# Nanobody variants against ferredoxin:thioredoxin reductase

The surface of ferredoxin:thioredoxin reductase covered by this nanobody (VHH) comprised a helical face and the loops beside it, some of them rich in cysteine. It mixed nonpolar side chains with polar and charged ones. All structures and changes in binding described here were predicted by computation, and none was measured.

Target sequence: MDAQELYEQLKKIQEARGYRFNADMSLTMPLMRSLLANRERYGYMACPCRLASGTFDSDRDIICPCEYRDADLDEFGSCFCGLYVTDEWNKNPELRTTVPERRPPEKLLAALGKK

Starting nanobody: QVQLVESGGGVVQPGRSLRLSCAASGFTDNPLMMGWYRQAPGKQRELVARILIASLTPNYADSVKGRFTISRDNSKNTMYLQMNSLKPEDTAVYYCAAMGADGPGDEFDYWGQGTQVTVSS

Structure prediction before any mutation:
């Protein structure tokens, strides 16, 4: 499966649920390729923009779409990676804000240390 | 072939500013993130700042927060580090780094050759 096929499959599922992808395909396609690389490496699509621990139990919260997606979309209009966005975010570049890390520090440390 | 080329380093007095640039070429896809690392003599290389490419979200080391600003112009494939209020402790070789979409996916996998920043009176 290549990145375009993954995107088309995810688009059918996620847009039916009311989600939208970043309209800039030069940003979205690299994220799709990274999701495929992570699936090959770990057996699941860990978040491209976070350090995965490499175990399913420790990474469960950051398997894309991640546990933090809805809260980040509601508050900032974009998920942490910039893959999922609101329509307003796509239409209004001047209104875009940064998305702070919502993952608890203890889970970030678990991915680093341990390893 | 991916290349990262830093520029803008130099010798400056404390309290002055420098702007580093990193020109990126050879990526078939945009990188997922880019960042600046620095290494002072006898010390380990440390992350200074990084930026997520799709959301343009920055993150900074505590030692540079409020003084340094990372940014990227996606249309020019160029990353910048604006360094204000420079201190002697900022003296180091500064490296541009990138995490590619095709790489290992868990660490920065492309590096520039570095540019020297020296802050001294």
């Amino acid at each position: 499966m290549d990145a375009q096929e993954l995107y088309e499959q995810l688009k059918k599922i996620q847009e039916a649920r009311g989600y939208r992808f970043n309209a800039d395909m030069s940003l979205t396609m690299p994220l799709m390729r990274s999701l495929l690389a992570n699936r090959e490496r770990y057996g699941y699509m860990a978040c491209p923009c976070r350090l995965a621990s490499g175990t399913f139990d420790s990474d469960r919260d950051i398997i894309c779409p991640c546990e933090y997606r809805d809260a980040d979309l509601d508050e900032f209009g974009s998920c942490f990676c910039g893959l999922y966005v609101t329509d307003e975010w796509n239409k209004n570049p001047e209104l875009r804000t940064t998305v702070p890390e919502r993952r608890p520090p203890e889970k970030l440390l678990a991915a680093l240390g341990k390893k | 072939q991916v290349q990262l080329v830093e520029s803008g380093g130099g010798v400056v007095q404390p309290g002055r500013s420098l702007r580093l640039s990193c020109a990126a070429s050879g990526f078939t896809d945009n990188p997922l993130m880019m960042g600046w690392y620095r290494q002072a003599p006898g010390k380990q290389r440390e992350l200074v700042a990084r930026i997520l490419i799709a959301s343009l979200t920055p993150n900074y080391a505590d030692s540079v927060k409020g003084r340094f600003t990372i940014s990227r112009d996606n249309s020019k494939n160029t990353m910048y580090l604006q360094m204000n209020s420079l201190k002697p402790e900022d003296t180091a070789v500064y490296y541009c780094a990138a995490m590619g979409a095709d790489g290992p996916g868990d660490e920065f996998d492309y590096w520039g050759q570095g540019t020297q920043v020296t802050v001294s009176s």

Residues are numbered sequentially along each chain, not by an antibody scheme. Each round mutated the template, meaning the best design up to that point, and was judged against it. The first template was the starting nanobody, which could not be placed reliably on the target.

1. D29N/L52F/P104Y, one mutation in each of the binder's three CDR loops, was predicted to impair binding. It removed a negative charge from CDR1 and put aromatic rings into CDR2 and CDR3. Neither the template nor the variant had a dependable pose, so contacts could not explain the result, and the three effects could not be separated. The starting nanobody remained the template.

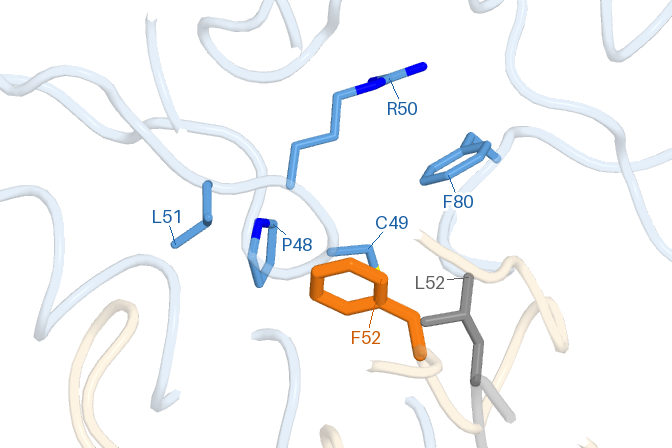
Binder mutation L52F, with the old side chain in gray, the new one in orange, and target residues P48, C49, R50, L51 and F80 in blue. These views use one predicted model apiece and draw its polar contacts as dashes; a bond that most other predictions lack is treated as absent in the text.

2. P58T, in CDR2, was predicted to improve binding greatly. The nanobody now took up a well-defined position, with its T58 hydrogen bonded to T98 in a target loop. Proline restricts the backbone and has no amide hydrogen to donate, whereas threonine offers both that hydrogen and a hydroxyl group. Losing the restriction, gaining the polar groups, or both may have let CDR2 settle against the loop. This variant became the template.

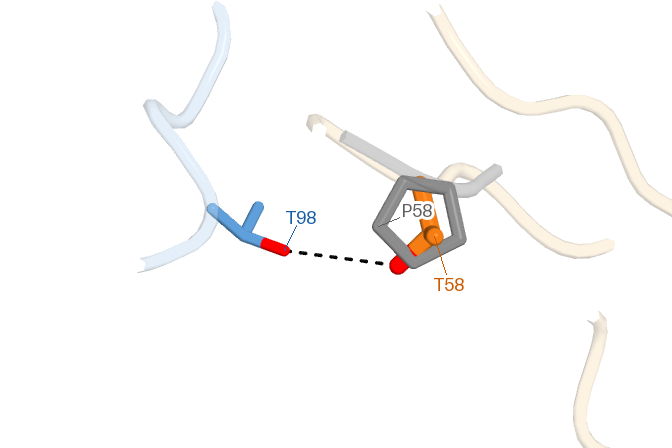
Binder mutation P58T, shown with target residue T98.

3. G105A, in CDR3, underperformed in silico. The glycine had only grazed target R41, R50 and L51, and the alanine made similarly faint contact with target N38, R41, Y42, P48 and R50. The added methyl group therefore gained no firm packing. It may have cost flexibility that this version of CDR3 needed, although the contacts did not establish a cause. The template kept its glycine.

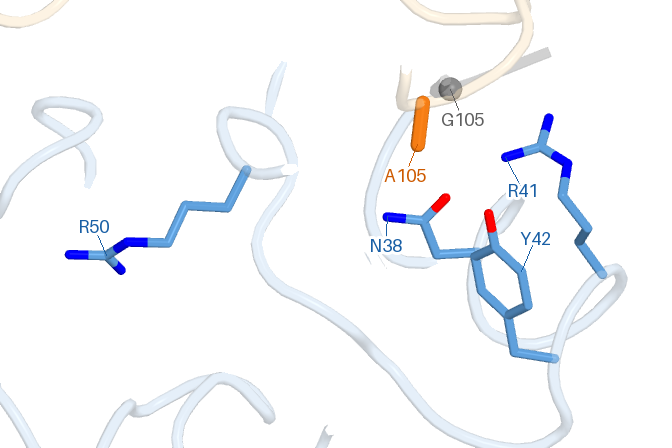
Binder mutation G105A among target residues N38, R41, Y42 and R50.

4. The N30F/G103W variant was predicted to bind far more weakly. In the template, N30 of CDR1 had hydrogen bonded to the side chain and backbone of target S26 and rested against target L27. The backbone of G103 in CDR3 had hydrogen bonded to target R41. With large aromatic residues at both sites, no reliable pose remained. Crowding was a plausible cause, but either mutation could have been responsible, and both were dropped.

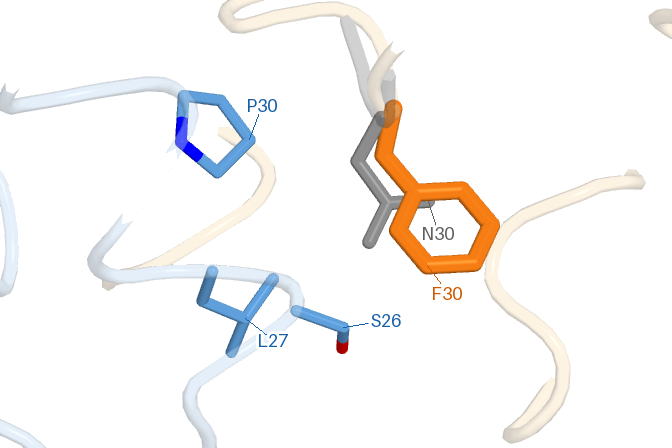
Binder mutation N30F with target residues S26, L27 and P30.

5. For A54N, in CDR2, the predicted effect was negative. The alanine had packed against target L27 and G82, whereas the asparagine only brushed target L27, F80 and C81. Other contacts shifted too: binder I53 gained packing on target L27 and P30, and binder G105 formed a main-chain hydrogen bond with target A52. Against that, binder N30, S55 and T58 lost hydrogen bonds to target S26, F80 and T98, respectively. The larger, polar side chain seemed to fit this snug site poorly and to displace its neighbours. The template was unchanged.

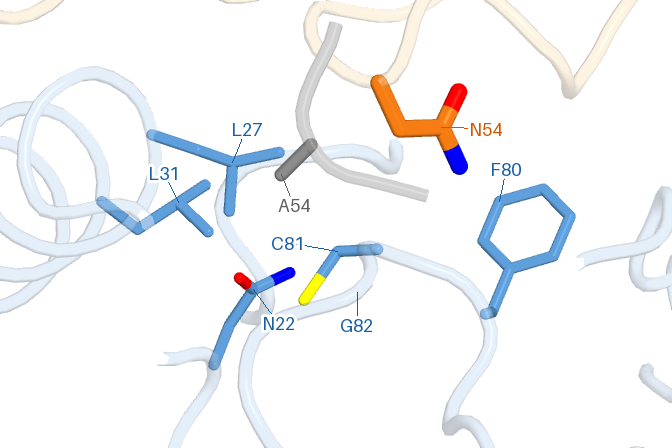
Binder mutation A54N with target residues N22, L27, L31, F80, C81 and G82.

6. A54H, at the same position, was predicted to impair binding severely. Where the alanine had nestled against target L27 and G82, the histidine variant could not be positioned with confidence. An imidazole ring is bulkier than the amide of asparagine, so the result supported the inference that there was little room here. Alanine was retained.

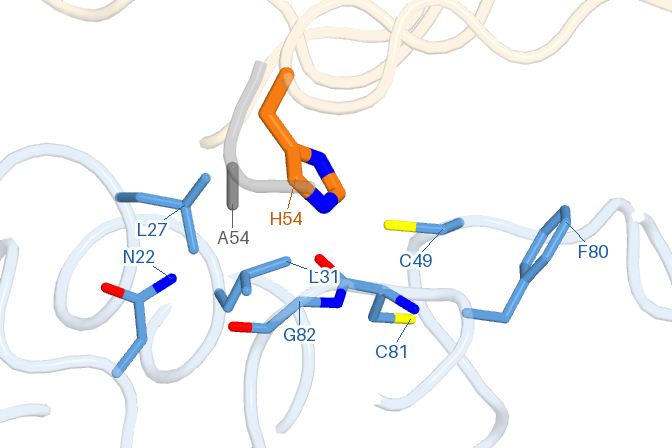
Binder mutation A54H with target residues including L27, C49, F80 and G82.

7. The S55R variant, altered at the next CDR2 position, was predicted to bind much worse. The serine had hydrogen bonded to the backbone of target F80, and with arginine the complex had no trustworthy arrangement. A short hydroxyl side chain can reach a target's main chain only at close range, which probably left too little space for a long, charged replacement. The mutation was not kept.

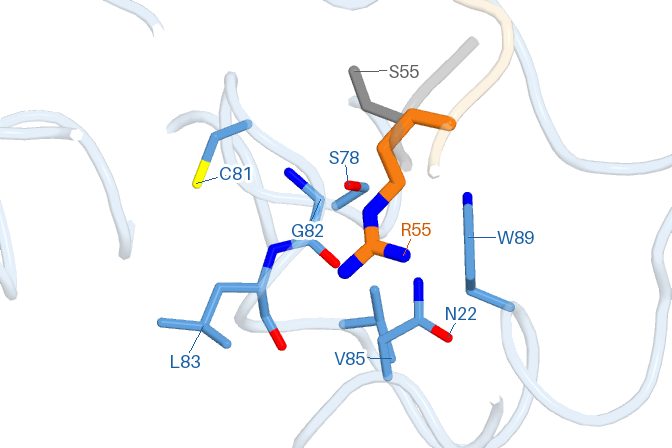
Binder mutation S55R, laid onto the earlier design's pose, with target residues including N22, S78, C81, G82 and W89.

8. N30V/D106G, spanning CDR1 and CDR3, outperformed the template in silico. Binder V30 gave up the asparagine's hydrogen bonds to target S26 and lay loosely by target S26, L27 and P30. Binder D106 had skimmed target L51, and the glycine skimmed the stretch from P48 to L51. Elsewhere, binder T57 gained packing on target T98, and binder P104 on target R41. The backbone hydrogen bond to R41 passed from binder G103 to D102, while binder M33 lost its packing on target C49. Since neither new residue made firm contact, the benefit may have come from the loops resettling. Both mutations were carried forward, their separate contributions unknown.

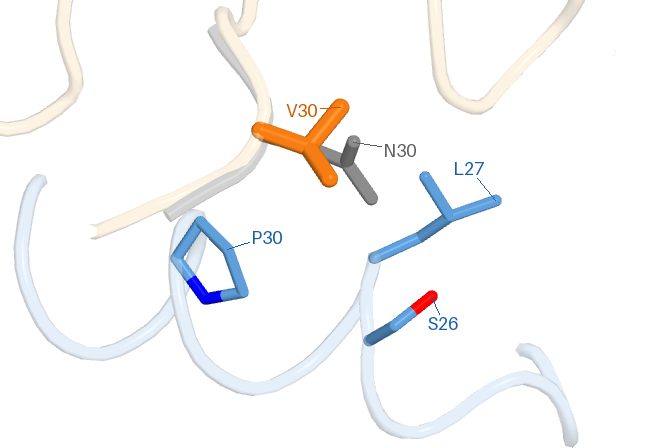
Binder mutation N30V with target residues S26, L27 and P30.

9. A54N, made this time on the updated template, had a strongly negative predicted effect. Binder A54 had been packing against target L27 and G82 and also hydrogen bonding through its backbone to target N22. The asparagine variant had no convincing pose. The penalty was heavier than in round 5, perhaps because CDR2 was now less able to shift around a larger residue. The template stood.

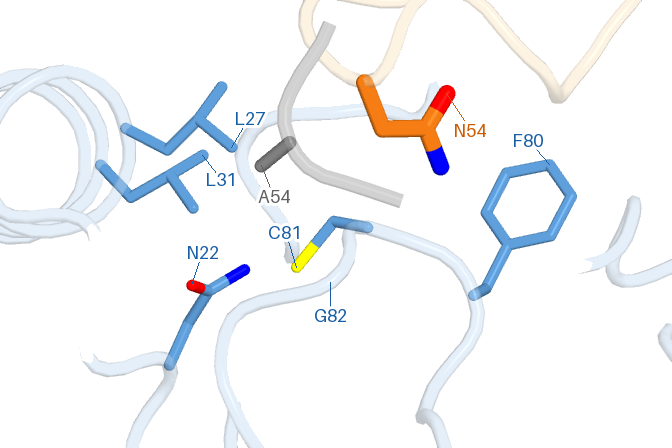
Binder mutation A54N, drawn with target residues N22, L27, L31, F80, C81 and G82.

10. The L52W variant, also altered in CDR2, was predicted to bind far more weakly. The leucine had packed against target C49 and F80, and the tryptophan left the nanobody's placement uncertain. Both side chains are hydrophobic, so the likely difficulty was fitting a broad, rigid indole where a smaller aliphatic group had sat. Leucine stayed.

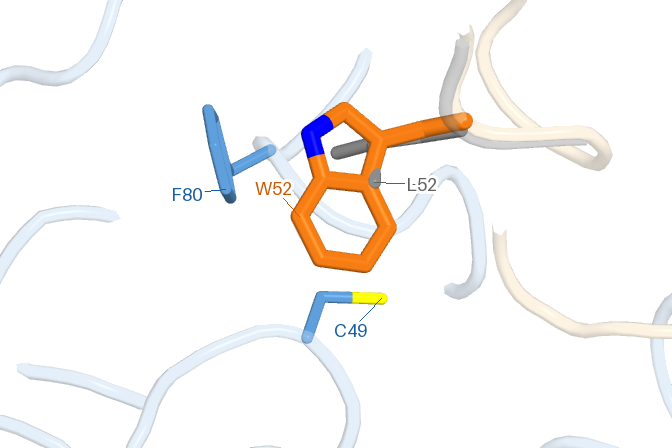
Binder mutation L52W with target residues C49 and F80.

11. R50Y/S55M/D102S underperformed by a wide margin in silico. In the template's CDR2, R50 had lightly touched target C49 and F80, and S55 had hydrogen bonded to the F80 backbone. In CDR3, the backbone of D102 had bonded to target R41. The variant yielded no reliable complex. Methionine lacks the serine hydroxyl and is longer, which made S55M a suspect in light of round 7, but its effect was not isolated. All three were discarded.

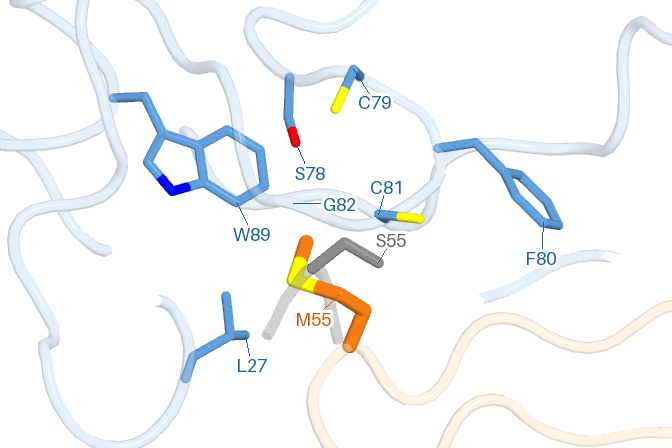
Binder mutation S55M with target residues L27, S78 to G82, and W89.

12. L32I, in CDR1, was predicted to improve binding greatly. The leucine had packed against target P30 and L31, and the isoleucine kept both contacts while adding target S34 and P48. Binder K76, in the framework, also gained a salt bridge to target D24, and binder G106 a main-chain hydrogen bond with target P48. The two isomers differ only in where they branch, so a better match in shape between the target's helix and adjoining loop was the likely explanation. This variant became the template.

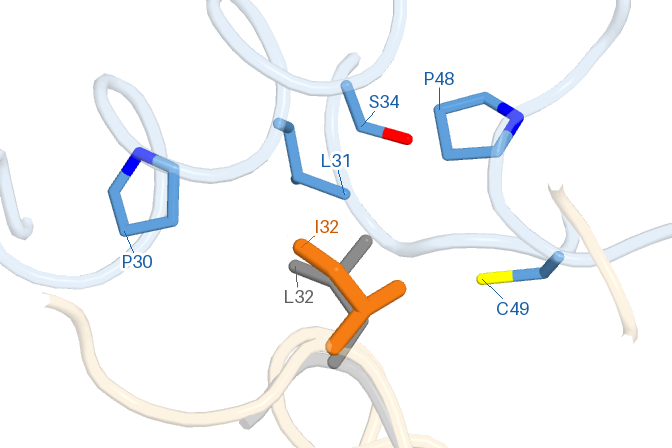
Binder mutation L32I with target residues P30, L31, S34, P48 and C49.

13. The R50I/T57L/E107D variant was predicted to bind much worse. Binder R50 had made only marginal contact with target C49 and F80. Binder T57, also in CDR2, had packed on target T98 and hydrogen bonded to the backbone of target V99. E107 in CDR3 had packed on target L51 and formed a salt bridge with target K115. No dependable pose survived the mutations. Leucine has no hydroxyl and aspartate has a shorter reach than glutamate, so either could have broken a polar contact, though R50I could not be excluded. None was kept.

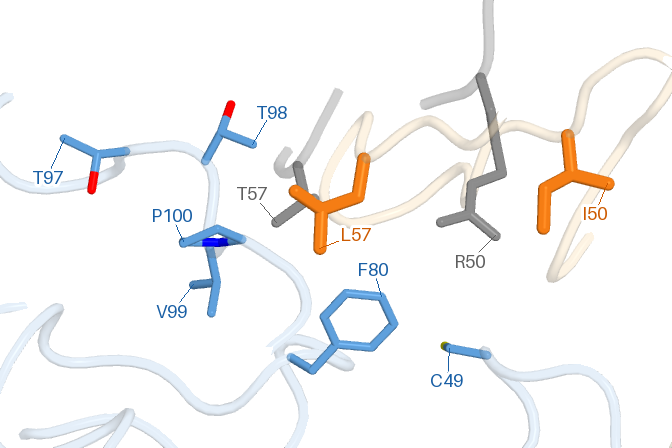
Binder mutations T57L/R50I with target residues C49, F80 and T97 to P100.

14. The L56G/D102T/G105S variant was predicted to bind more tightly. In CDR2, the glycine gave up the leucine's packing on target R96 and made no consistent contact. In CDR3, T102 kept the backbone hydrogen bond to target R41 and added packing on target A37, a suitable partner for threonine's methyl group. Binder G105 had bonded through its backbone to target N38, whereas S105 packed on target P48 and hydrogen bonded to the backbone of target R50. Binder A101 also gained a backbone hydrogen bond to target S34, while binder A54 lost its packing on target L27. The gains in CDR3 appeared to outweigh the losses in CDR2, though no single mutation could be credited. All three entered the template.

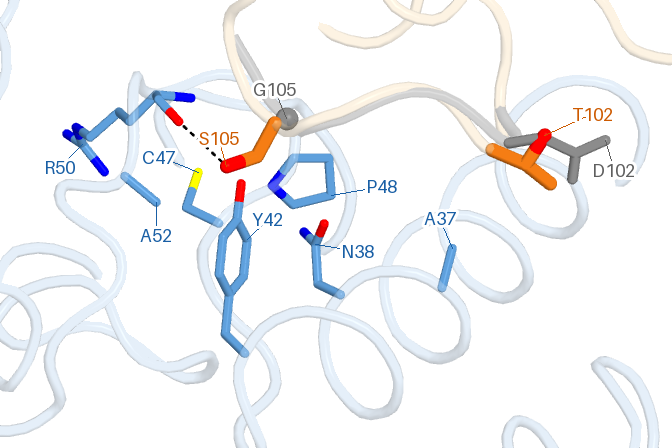
Binder mutations G105S/D102T with target residues including A37, N38, P48 and R50.

15. S105G, which restored the glycine, left predicted binding essentially unchanged. The serine's packing on target P48 and hydrogen bond to target R50 gave way to glancing contacts with target N38, P48, R50, L51 and A52. Binder G103 and G106 lost backbone hydrogen bonds to target R41 and P48, respectively, while binder A54 regained its packing on target L27. This suggested that the serine was not essential to the gain in round 14. The template kept S105.

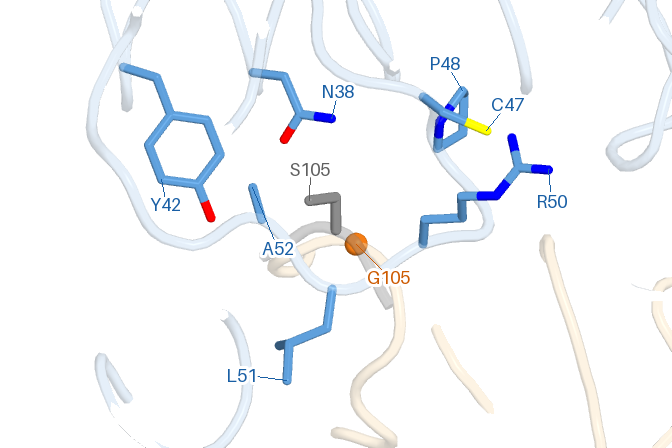
Binder mutation S105G with target residues including N38, P48, R50, L51 and A52.

16. For S105A, the predicted effect was about neutral. In place of the serine's contacts with target P48 and R50, the alanine packed against target Y42 and hydrogen bonded to it through its own backbone. Binder A54 again recovered contact with target L27. Glycine, serine and alanine thus performed alike here, so the penalty for alanine in round 3 probably depended on the surrounding sequence. The template was retained.

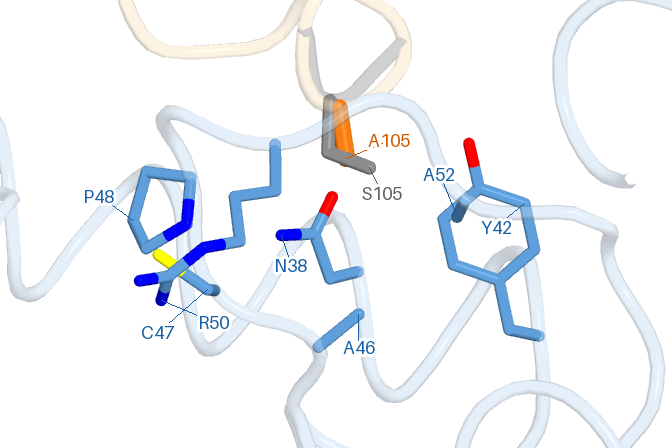
Binder mutation S105A with target residues including N38, Y42, P48 and R50.

The best design was the one from round 14, carrying N30V/L32I/L56G/P58T/D102T/G105S/D106G. It was predicted to bind far better than the starting nanobody, and its interface was modelled with confidence.

Final nanobody: QVQLVESGGGVVQPGRSLRLSCAASGFTDVPIMMGWYRQAPGKQRELVARILIASGTTNYADSVKGRFTISRDNSKNTMYLQMNSLKPEDTAVYYCAAMGATGPSGEFDYWGQGTQVTVSS

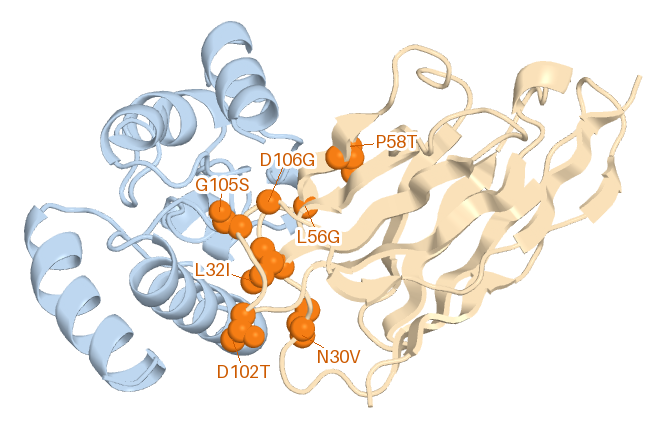
The whole final complex, with the target in pale blue, the binder in pale orange, and side chains that differ from the start as orange spheres.

The predictions favored a binder that engaged the target with all three CDRs. The largest gains came from threonine at binder position 58, hydrogen bonded to target T98, and isoleucine at 32, fitted against target P30, L31, S34 and P48. In CDR1, D29 also formed a salt bridge with target R33, though it was never varied alone. In CDR2, the favored residues were leucine at 52 against target C49 and F80, a small alanine at 54 beside target G82, and short hydroxyl side chains at 55 and 57 that reached the target's backbone. The evidence for position 57 came from a combined change.

CDR3 did best with mostly small residues from 101 to 106, whose backbone could hydrogen bond to target S34, R41, P48 and R50, followed by E107 against target L51. Position 105 accepted glycine, serine or alanine in the final setting. Above all, the predictions argued against proline at binder position 58 and against larger side chains at 52, 54 and 55.